# Fitting an antibody to a charged surface of dihydroneopterin aldolase

A surface rich in lysine and arginine poses a chemical problem for a binder. These side chains end in charges that need water or a polar partner, yet their long hydrocarbon stems can be covered like any greasy group. The target here, 7,8-dihydroneopterin aldolase from Gammaproteobacteria, presented such a surface on a short helix and the loops and strands around it.

Target sequence: MDTVFIQGLKATTTIGVYQHERKIKQTIIIDLEMSFDNRPPGLSDNLSDALDYEAISQRTISYAESSKHYLIESMAENLSRLLLEEFSIDKLILTISKPGAVSTADNIGVRIVRP

Starting antibody Fv: VH: EVQLVESGGGLVQPGGSLRLSCAASGFTLSDEAMNWVRQAPGKGLEWVGEIMPGVDIDTTHYAESVKGRFTISRDDSKNSLYLQMNSLKTEDTAVYYCARIHIFETPSGRYRNIMDPWGQGTTVTVSS VL: DIVMTQTPLSLSVTPGQPASISCKSSQSLLYLDEWLFLNWVLQKPGQSPQRLIYEASNRDSGVPDRFSGSGSGTDFTLKISRVEAEDVGVYYCMQTYSNYTFGQGTKLEIK

Backbone model:
Amino acid sequence: MDTVFIQGLKATTTIGVYQHERKIKQTIIIDLEMSFDNRPPGLSDNLSDALDYEAISQRTISYAESSKHYLIESMAENLSRLLLEEFSIDKLILTISKPGAVSTADNIGVRIVRP
Amino acid sequence: EVQLVESGGGLVQPGGSLRLSCAASGFTLSDEAMNWVRQAPGKGLEWVGEIMPGVDIDTTHYAESVKGRFTISRDDSKNSLYLQMNSLKTEDTAVYYCARIHIFETPSGRYRNIMDPWGQGTTVTVSS
Amino acid sequence: DIVMTQTPLSLSVTPGQPASISCKSSQSLLYLDEWLFLNWVLQKPGQSPQRLIYEASNRDSGVPDRFSGSGSGTDFTLKISRVEAEDVGVYYCMQTYSNYTFGQGTKLEIK
Repeated sequence: MDTVFIQGLKATTTIGVYQHERKIKQTIIIDLEMSFDNRPPGLSDNLSDALDYEAISQRTISYAESSKHYLIESMAENLSRLLLEEFSIDKLILTISKPGAVSTADNIGVRIVRP
Repeated sequence: EVQLVESGGGLVQPGGSLRLSCAASGFTLSDEAMNWVRQAPGKGLEWVGEIMPGVDIDTTHYAESVKGRFTISRDDSKNSLYLQMNSLKTEDTAVYYCARIHIFETPSGRYRNIMDPWGQGTTVTVSS
Repeated sequence: DIVMTQTPLSLSVTPGQPASISCKSSQSLLYLDEWLFLNWVLQKPGQSPQRLIYEASNRDSGVPDRFSGSGSGTDFTLKISRVEAEDVGVYYCMQTYSNYTFGQGTKLEIK
């Protein structure tokens, strides 16, 4: 299955369970891999046939930045449901990373596949 | 204008109960971390507790001196914060302030927090 | 709870002279080498507390530049380069990292 991908979306949001985390906004990284048949827009050269990755990016950032999730798992679940409902995505691989959350690790995050 | 106005203070006997209110204007109270802070006569400031918003539920934290006796809540329809004080002791005598923890973007593009605004305070006297 | 220790507890200063207040925390208030959960609050006589300095070194809007905050980790300082009569009041440091706590306060008076 063809894919459209968006890597490295930065969102600044309140995320985490600790008291100090609820009082700041941290940068998280969101990666999207979306199954979508690219042949129609590839043959037509018509924007209306393509998956609107600009709108998906804006929606993703807007949701993340307006949310106050405790768990990145919860953010991932809600965001994936929202994107699959609002856009013509056949399958979504969604990764949310919280850099620096574990001082001995370069990165930590969740990756989910939906539906 | 962002403002906080406390009310509900008064005289109460030890072991009694009292409910304080804090009305907010100029911002949505349910979006912000809110706090109660008190000041006994002639003494310094003492944090009482906080309520912090989440996606589905809020979380509360309390100073050890009031845990189990005081409860913080809010009413979104009235944009108001409450402090329910039970089993009051004479050492609870103080002026009670509500205060917001507000997250804002600095000119350099970073996000910071401040405790602002503070209310004007309401006086609670616990005396037999 | 995080204990905040202020020194001195009282200052008497000639107008135009500098003042310095120390605040020490029982544990670091620095998170991820980026966020400092230390604030300074001023309570003028007969008034409610008001914001002065946030995140150790940043002046609130409308605070004169004669006020400066510094420090990190566990050691913090508030300085007033030239004290004026309007600066009278009680200065508190406050940590907002966990279960907020205040220092004892420093009463500033004009000599």

Residues are numbered sequentially along each chain, without an antibody numbering scheme. All structures and effects on binding were computed, so they are plausible estimates rather than measurements.

The site centered on target helix residues Q19 to K23, followed by I24 and K25, with K68 and Y70 on a neighboring loop. Each candidate was made from, and compared with, the best design so far, called the parent.

## Aromatic residues of CDR-L3 and CDR-H3

The first candidate, heavy-chain L29F + light-chain Y97F, was predicted to bind about as well as the parent and was not kept. Heavy-chain position 29, in CDR-H1, made no steady contact with either side chain. In CDR-L3, phenylalanine lay against target H20 as tyrosine had, and their backbones formed a hydrogen bond. The hydroxyl therefore seemed dispensable.

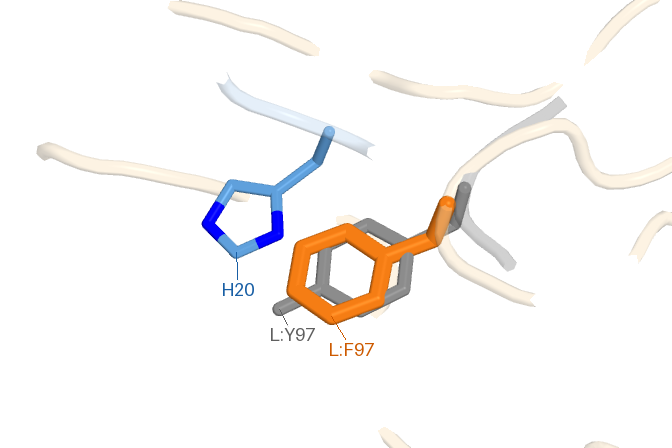
Light-chain Y97F beside target H20, with the old side chain in gray, the new one in orange and the target in blue. Only one of the repeated predictions is pictured each time, with dashes for its possible hydrogen bonds; the text follows the consensus of the predictions, so the two can differ.

Heavy-chain Y111F came out level in the prediction, leaving the parent in place. Both rings at this CDR-H3 position rested against target T12 and K25, suggesting that the contact did not depend on the hydroxyl.

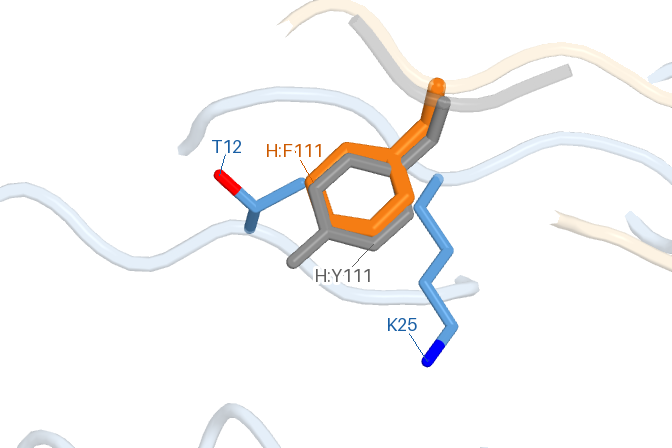
Heavy-chain Y111F with target T12 and K25.

## CDR-H2 and the target's basic residues

Heavy-chain M52D was predicted to boost binding and was carried forward. Methionine had lain against target Q19 and R22. Aspartate stayed against R22, formed a salt bridge with it and hydrogen-bonded to target Y70, while heavy-chain T59 gained a backbone hydrogen bond with Y70. A short polar side chain probably suited these surroundings better than a long nonpolar one, although the comparison did not separate charge from size.

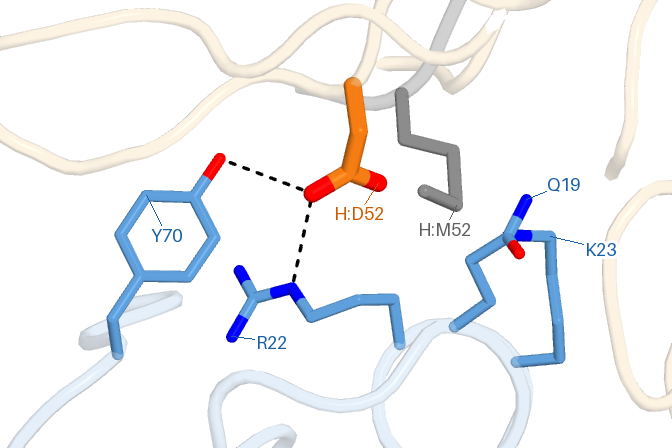
Heavy-chain M52D among target Q19, R22, K23 and Y70.

Heavy-chain P53G + light-chain Y100A left predicted binding about the same and was set aside. Glycine lost proline's backbone hydrogen bond to target R22, and alanine in CDR-L3 gave up tyrosine's hydrogen bond and packing with target K23. Backbone hydrogen bonds from light-chain T96 and S98 to K23 may have compensated.

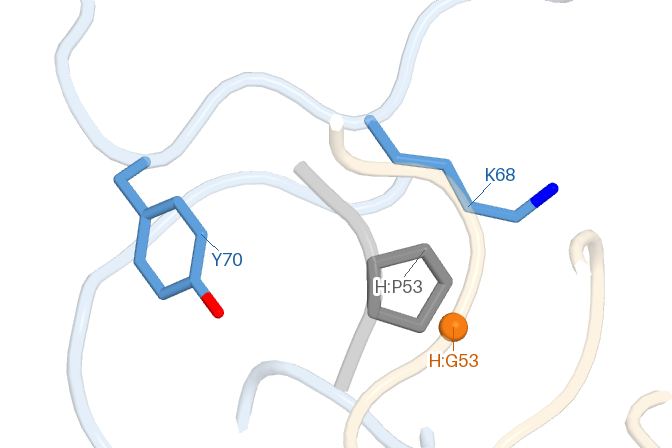
Heavy-chain P53G near target K68 and Y70.

## CDR-L1 and CDR-L3 along the helix

Light-chain Y31R was predicted to bind far worse and was rejected. This CDR-L1 tyrosine had covered target H20 and I24. Arginine hydrogen-bonded to H20 and remained against it but lost I24, and the salt bridge from heavy-chain D52 to target R22 also disappeared. A flexible cation was presumably a poor substitute for a broad ring beside isoleucine, particularly on an already basic surface.

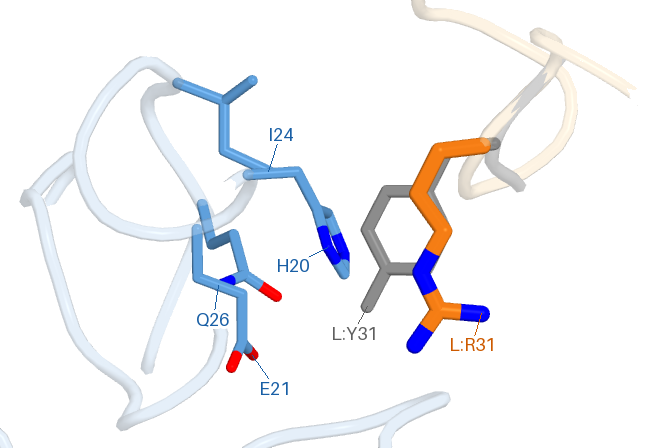
Light-chain Y31R with target H20, E21, I24 and Q26.

Light-chain F37H + N99Q underperformed in silico and was dropped. Phenylalanine in CDR-L1 had reached target H20, K23 and I24, whereas the smaller, more polar histidine reached only H20. In CDR-L3, glutamine kept the backbone hydrogen bond to target Q19 but lost the side-chain one. The antibody also shifted on the target, and heavy-chain D52 parted from R22. Either replacement could have been responsible.

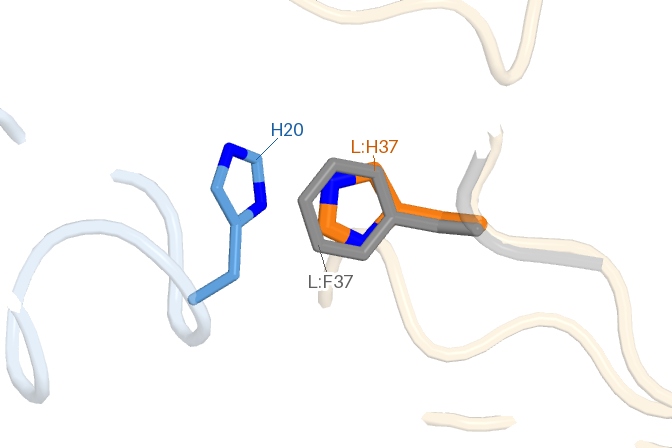
Light-chain F37H beside target H20, with the old binder laid onto the new pose.

## CDR-H2 together with the light-chain loops

The candidate with heavy-chain D52M + light-chain Y97W came out behind in the prediction, so the parent stood. Restoring methionine removed the salt bridge to target R22 and the hydrogen bonding to Y70. Tryptophan preserved tyrosine's contacts with target H20. Given the earlier isolated comparison at heavy-chain position 52, methionine was the likelier cause.

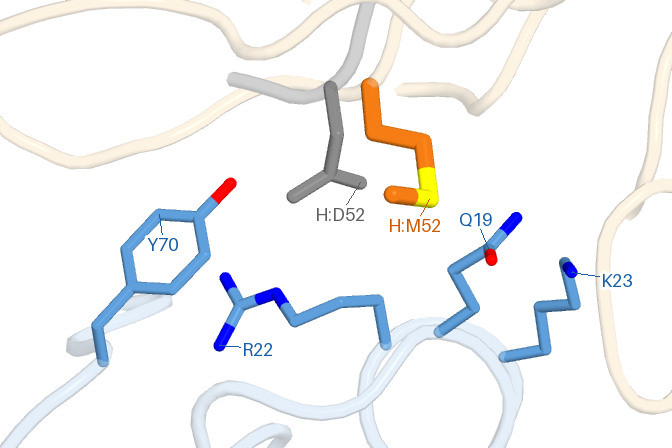
Heavy-chain D52M among target Q19, R22, K23 and Y70.

Heavy-chain G54Y + light-chain Y31H was predicted to diminish binding and was not retained. The new CDR-H2 tyrosine leaned on target K68 and Y70, which glycine had only grazed, but neighboring heavy-chain D52 and P53 lost backbone hydrogen bonds to the target. Histidine, like arginine before it, hydrogen-bonded to target H20 while losing I24. The cost may have arisen in either loop.

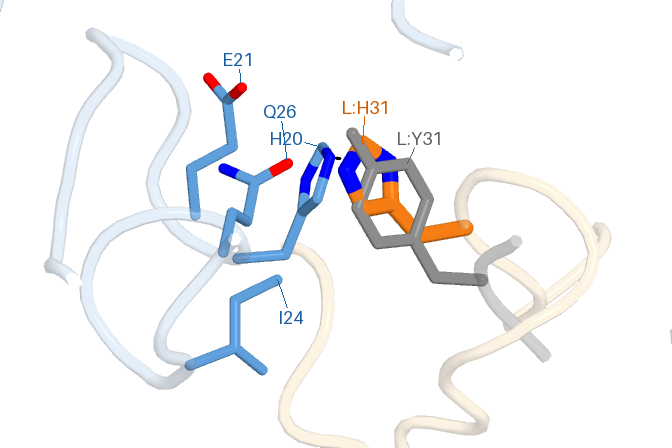
Light-chain Y31H with target H20, E21, I24 and Q26.

With heavy-chain G54V + light-chain F37L, the candidate fell far behind in the prediction and was discarded. The antibody could not be placed reliably on the target, so no contacts explained the result. In general, valine restricts a backbone that glycine leaves flexible, and leucine lacks phenylalanine's flat face, but neither effect was isolated here.

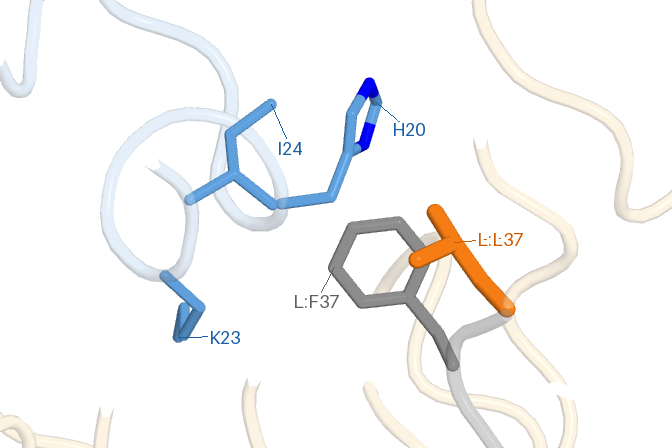
Light-chain F37L with target H20, K23 and I24.

## The heavy chain beside target Y70 and K23

Heavy-chain T59W + I101E roughly matched the parent in silico and was not adopted. In CDR-H2, tryptophan lost threonine's side-chain hydrogen bond to target Y70, kept the other contacts with it and extended to target V17. In CDR-H3, glutamate lay along target K23 as isoleucine had, without forming a salt bridge. Placing opposite charges near each other evidently did not guarantee that they would pair.

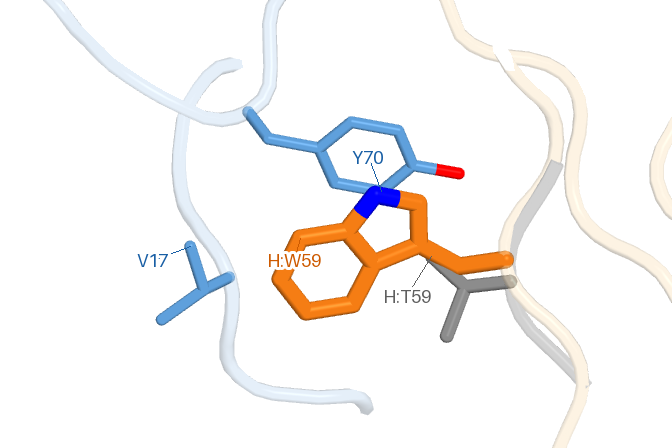
Heavy-chain T59W with target V17 and Y70.

## CDR-L1 over target H20 and I24

Light-chain Y31S underperformed by a wide margin in silico and was rejected. Where tyrosine had spanned target H20 and I24, serine only brushed H20. No other contacts changed, so the missing ring was the most direct explanation.

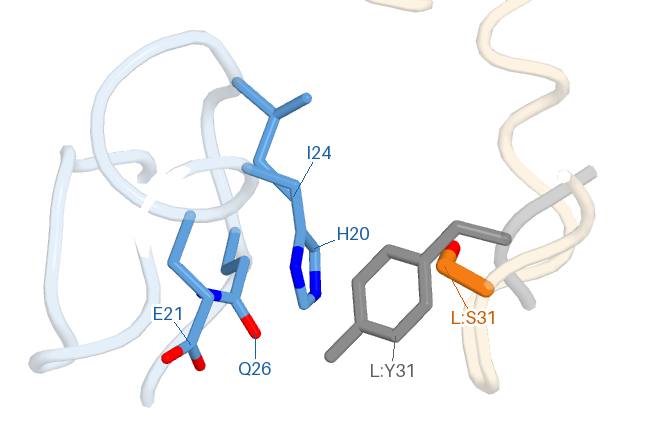
Light-chain Y31S with target H20, E21, I24 and Q26.

For heavy-chain P53Q + light-chain Y31F, predicted binding was essentially unchanged, and the parent remained. Glutamine made only glancing contact and lost proline's backbone hydrogen bond to target R22. Phenylalanine covered target H20, E21 and I24. Set beside arginine, histidine and serine, it suggested that light-chain position 31 needed a six-membered aromatic ring reaching I24 more than it needed a hydrogen-bonding group.

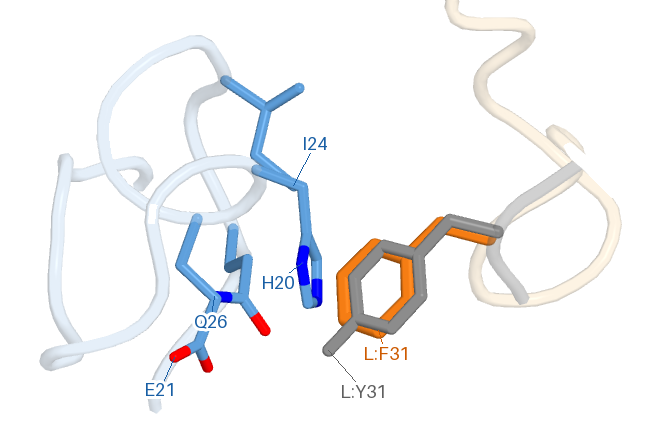
Light-chain Y31F with target H20, E21, I24 and Q26.

## CDR-L3 around target H20 and K23

Light-chain D60A + Y100I outperformed the parent in silico, and both replacements were carried forward. Position 60, in CDR-L2, had no steady target contact before or after. Isoleucine at position 100 scarcely reached target K23, with which tyrosine had packed and hydrogen-bonded. Elsewhere, hydrogen bonds appeared from heavy-chain E50 to target Q19 and from light-chain Y31 to target E21, while heavy-chain D52 lost its salt bridge. These mixed changes did not clearly explain the gain, and neither replacement could be credited alone.

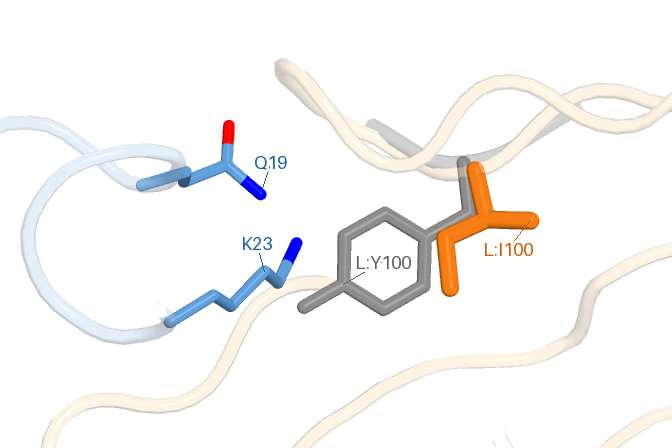
Light-chain Y100I near target Q19 and K23.

Light-chain T96E + Y97A was predicted to bind worse and was dropped. Glutamate kept threonine's backbone hydrogen bond to target K23 but added no salt bridge. Alanine retained a backbone hydrogen bond to target H20 while losing the ring's contact with it. Uncovering H20 was a plausible cost, as was introducing an unpaired charge.

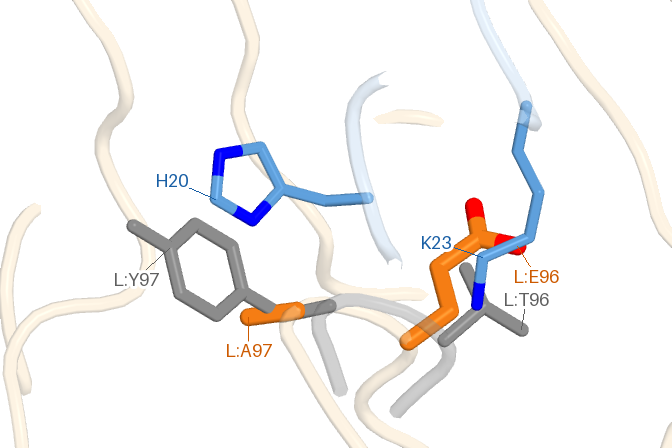
Light-chain T96E + Y97A with target H20 and K23.

## The heavy chain around target R22

Heavy-chain A33I + R112T came out ahead in the prediction and became the parent. In CDR-H1, isoleucine reached target R22, where alanine had made no steady contact. In CDR-H3, threonine skimmed target K23 and I24, replacing an arginine that had no lasting partner on the target. Heavy-chain D52 now formed salt bridges with target R22 and K68. Covering the stem of R22 and removing a positive charge near a basic surface could both have helped, but they were not tested separately.

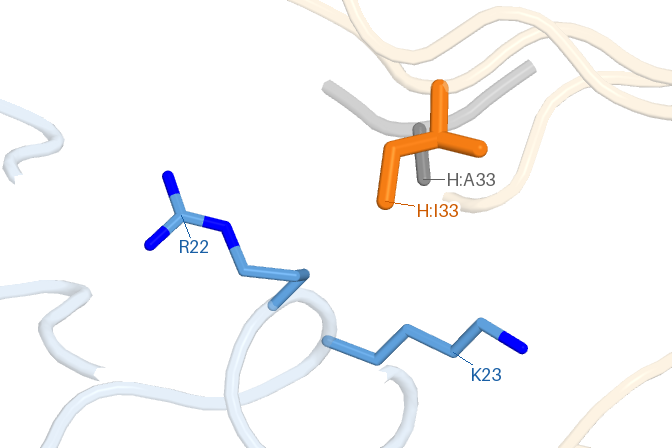
Heavy-chain A33I with target R22 and K23.

Heavy-chain D52T + N113S made little difference to predicted binding and was not kept. Threonine rested against target R22 without aspartate's salt bridges. Serine in CDR-H3 preserved asparagine's contact with target K23, including the hydrogen bond to its backbone. New contacts, such as heavy-chain I33 against K23, may have offset the loss. The result suggested that small size and polarity at position 52 could suffice without a charge.

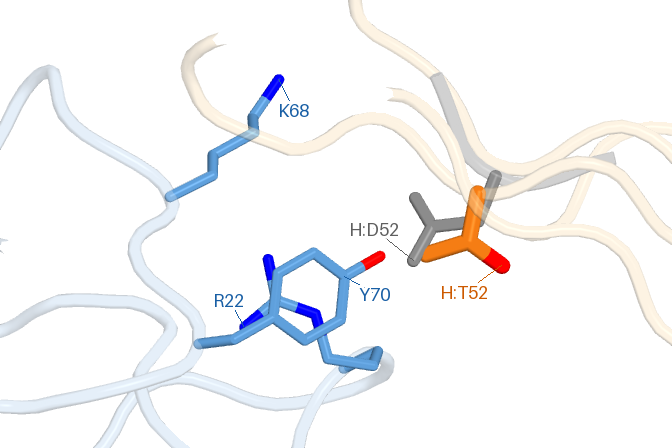
Heavy-chain D52T with target R22, K68 and Y70.

## The whole interface

The best design of the series carried heavy-chain A33I + M52D + R112T and light-chain D60A + Y100I. It was predicted to bind far better than the starting antibody, and its interface was modelled with confidence.

Final antibody Fv: VH: EVQLVESGGGLVQPGGSLRLSCAASGFTLSDEIMNWVRQAPGKGLEWVGEIDPGVDIDTTHYAESVKGRFTISRDDSKNSLYLQMNSLKTEDTAVYYCARIHIFETPSGRYTNIMDPWGQGTTVTVSS VL: DIVMTQTPLSLSVTPGQPASISCKSSQSLLYLDEWLFLNWVLQKPGQSPQRLIYEASNRASGVPDRFSGSGSGTDFTLKISRVEAEDVGVYYCMQTYSNITFGQGTKLEIK

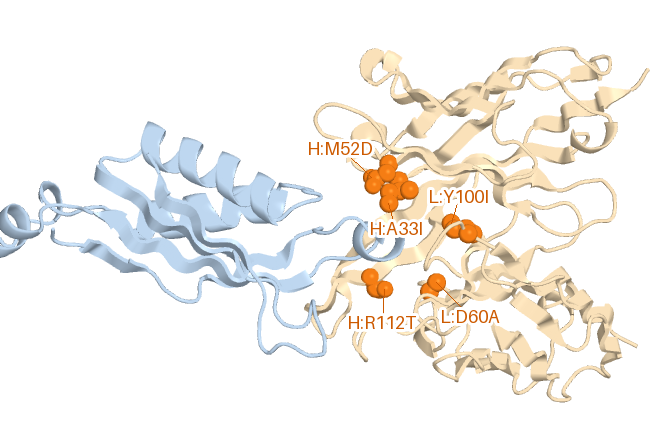
The final complex, with the target in pale blue, the binder in pale orange and side chains that differ from the start as orange spheres.

On the light chain, the predictions favored aromatic cover for target H20 and I24. The clearest case was position 31, which accepted tyrosine or phenylalanine. Light-chain F37 and a ring at position 97 also appeared worth keeping, although that evidence came from paired replacements. CDR-L3 added hydrogen bonds to the target helix, largely through its backbone and also through the N99 side chain.

On the heavy chain, the predictions favored a short polar residue, aspartate or possibly threonine, at position 52 beside target R22, along with the pair I33 and T112. Heavy-chain E50 paired with the charge of target K23, while I101, I103 and an aromatic residue at 111 supplied nonpolar contact along target K23 to K25. Heavy-chain E50 and I103 were never varied, so their roles rested on the modelled structure alone.

The predictions argued against methionine at heavy-chain position 52, against small or positively charged residues at light-chain position 31 and, less certainly, against replacing heavy-chain G54. They also gave no support to adding more acidic side chains merely because target K23 was nearby.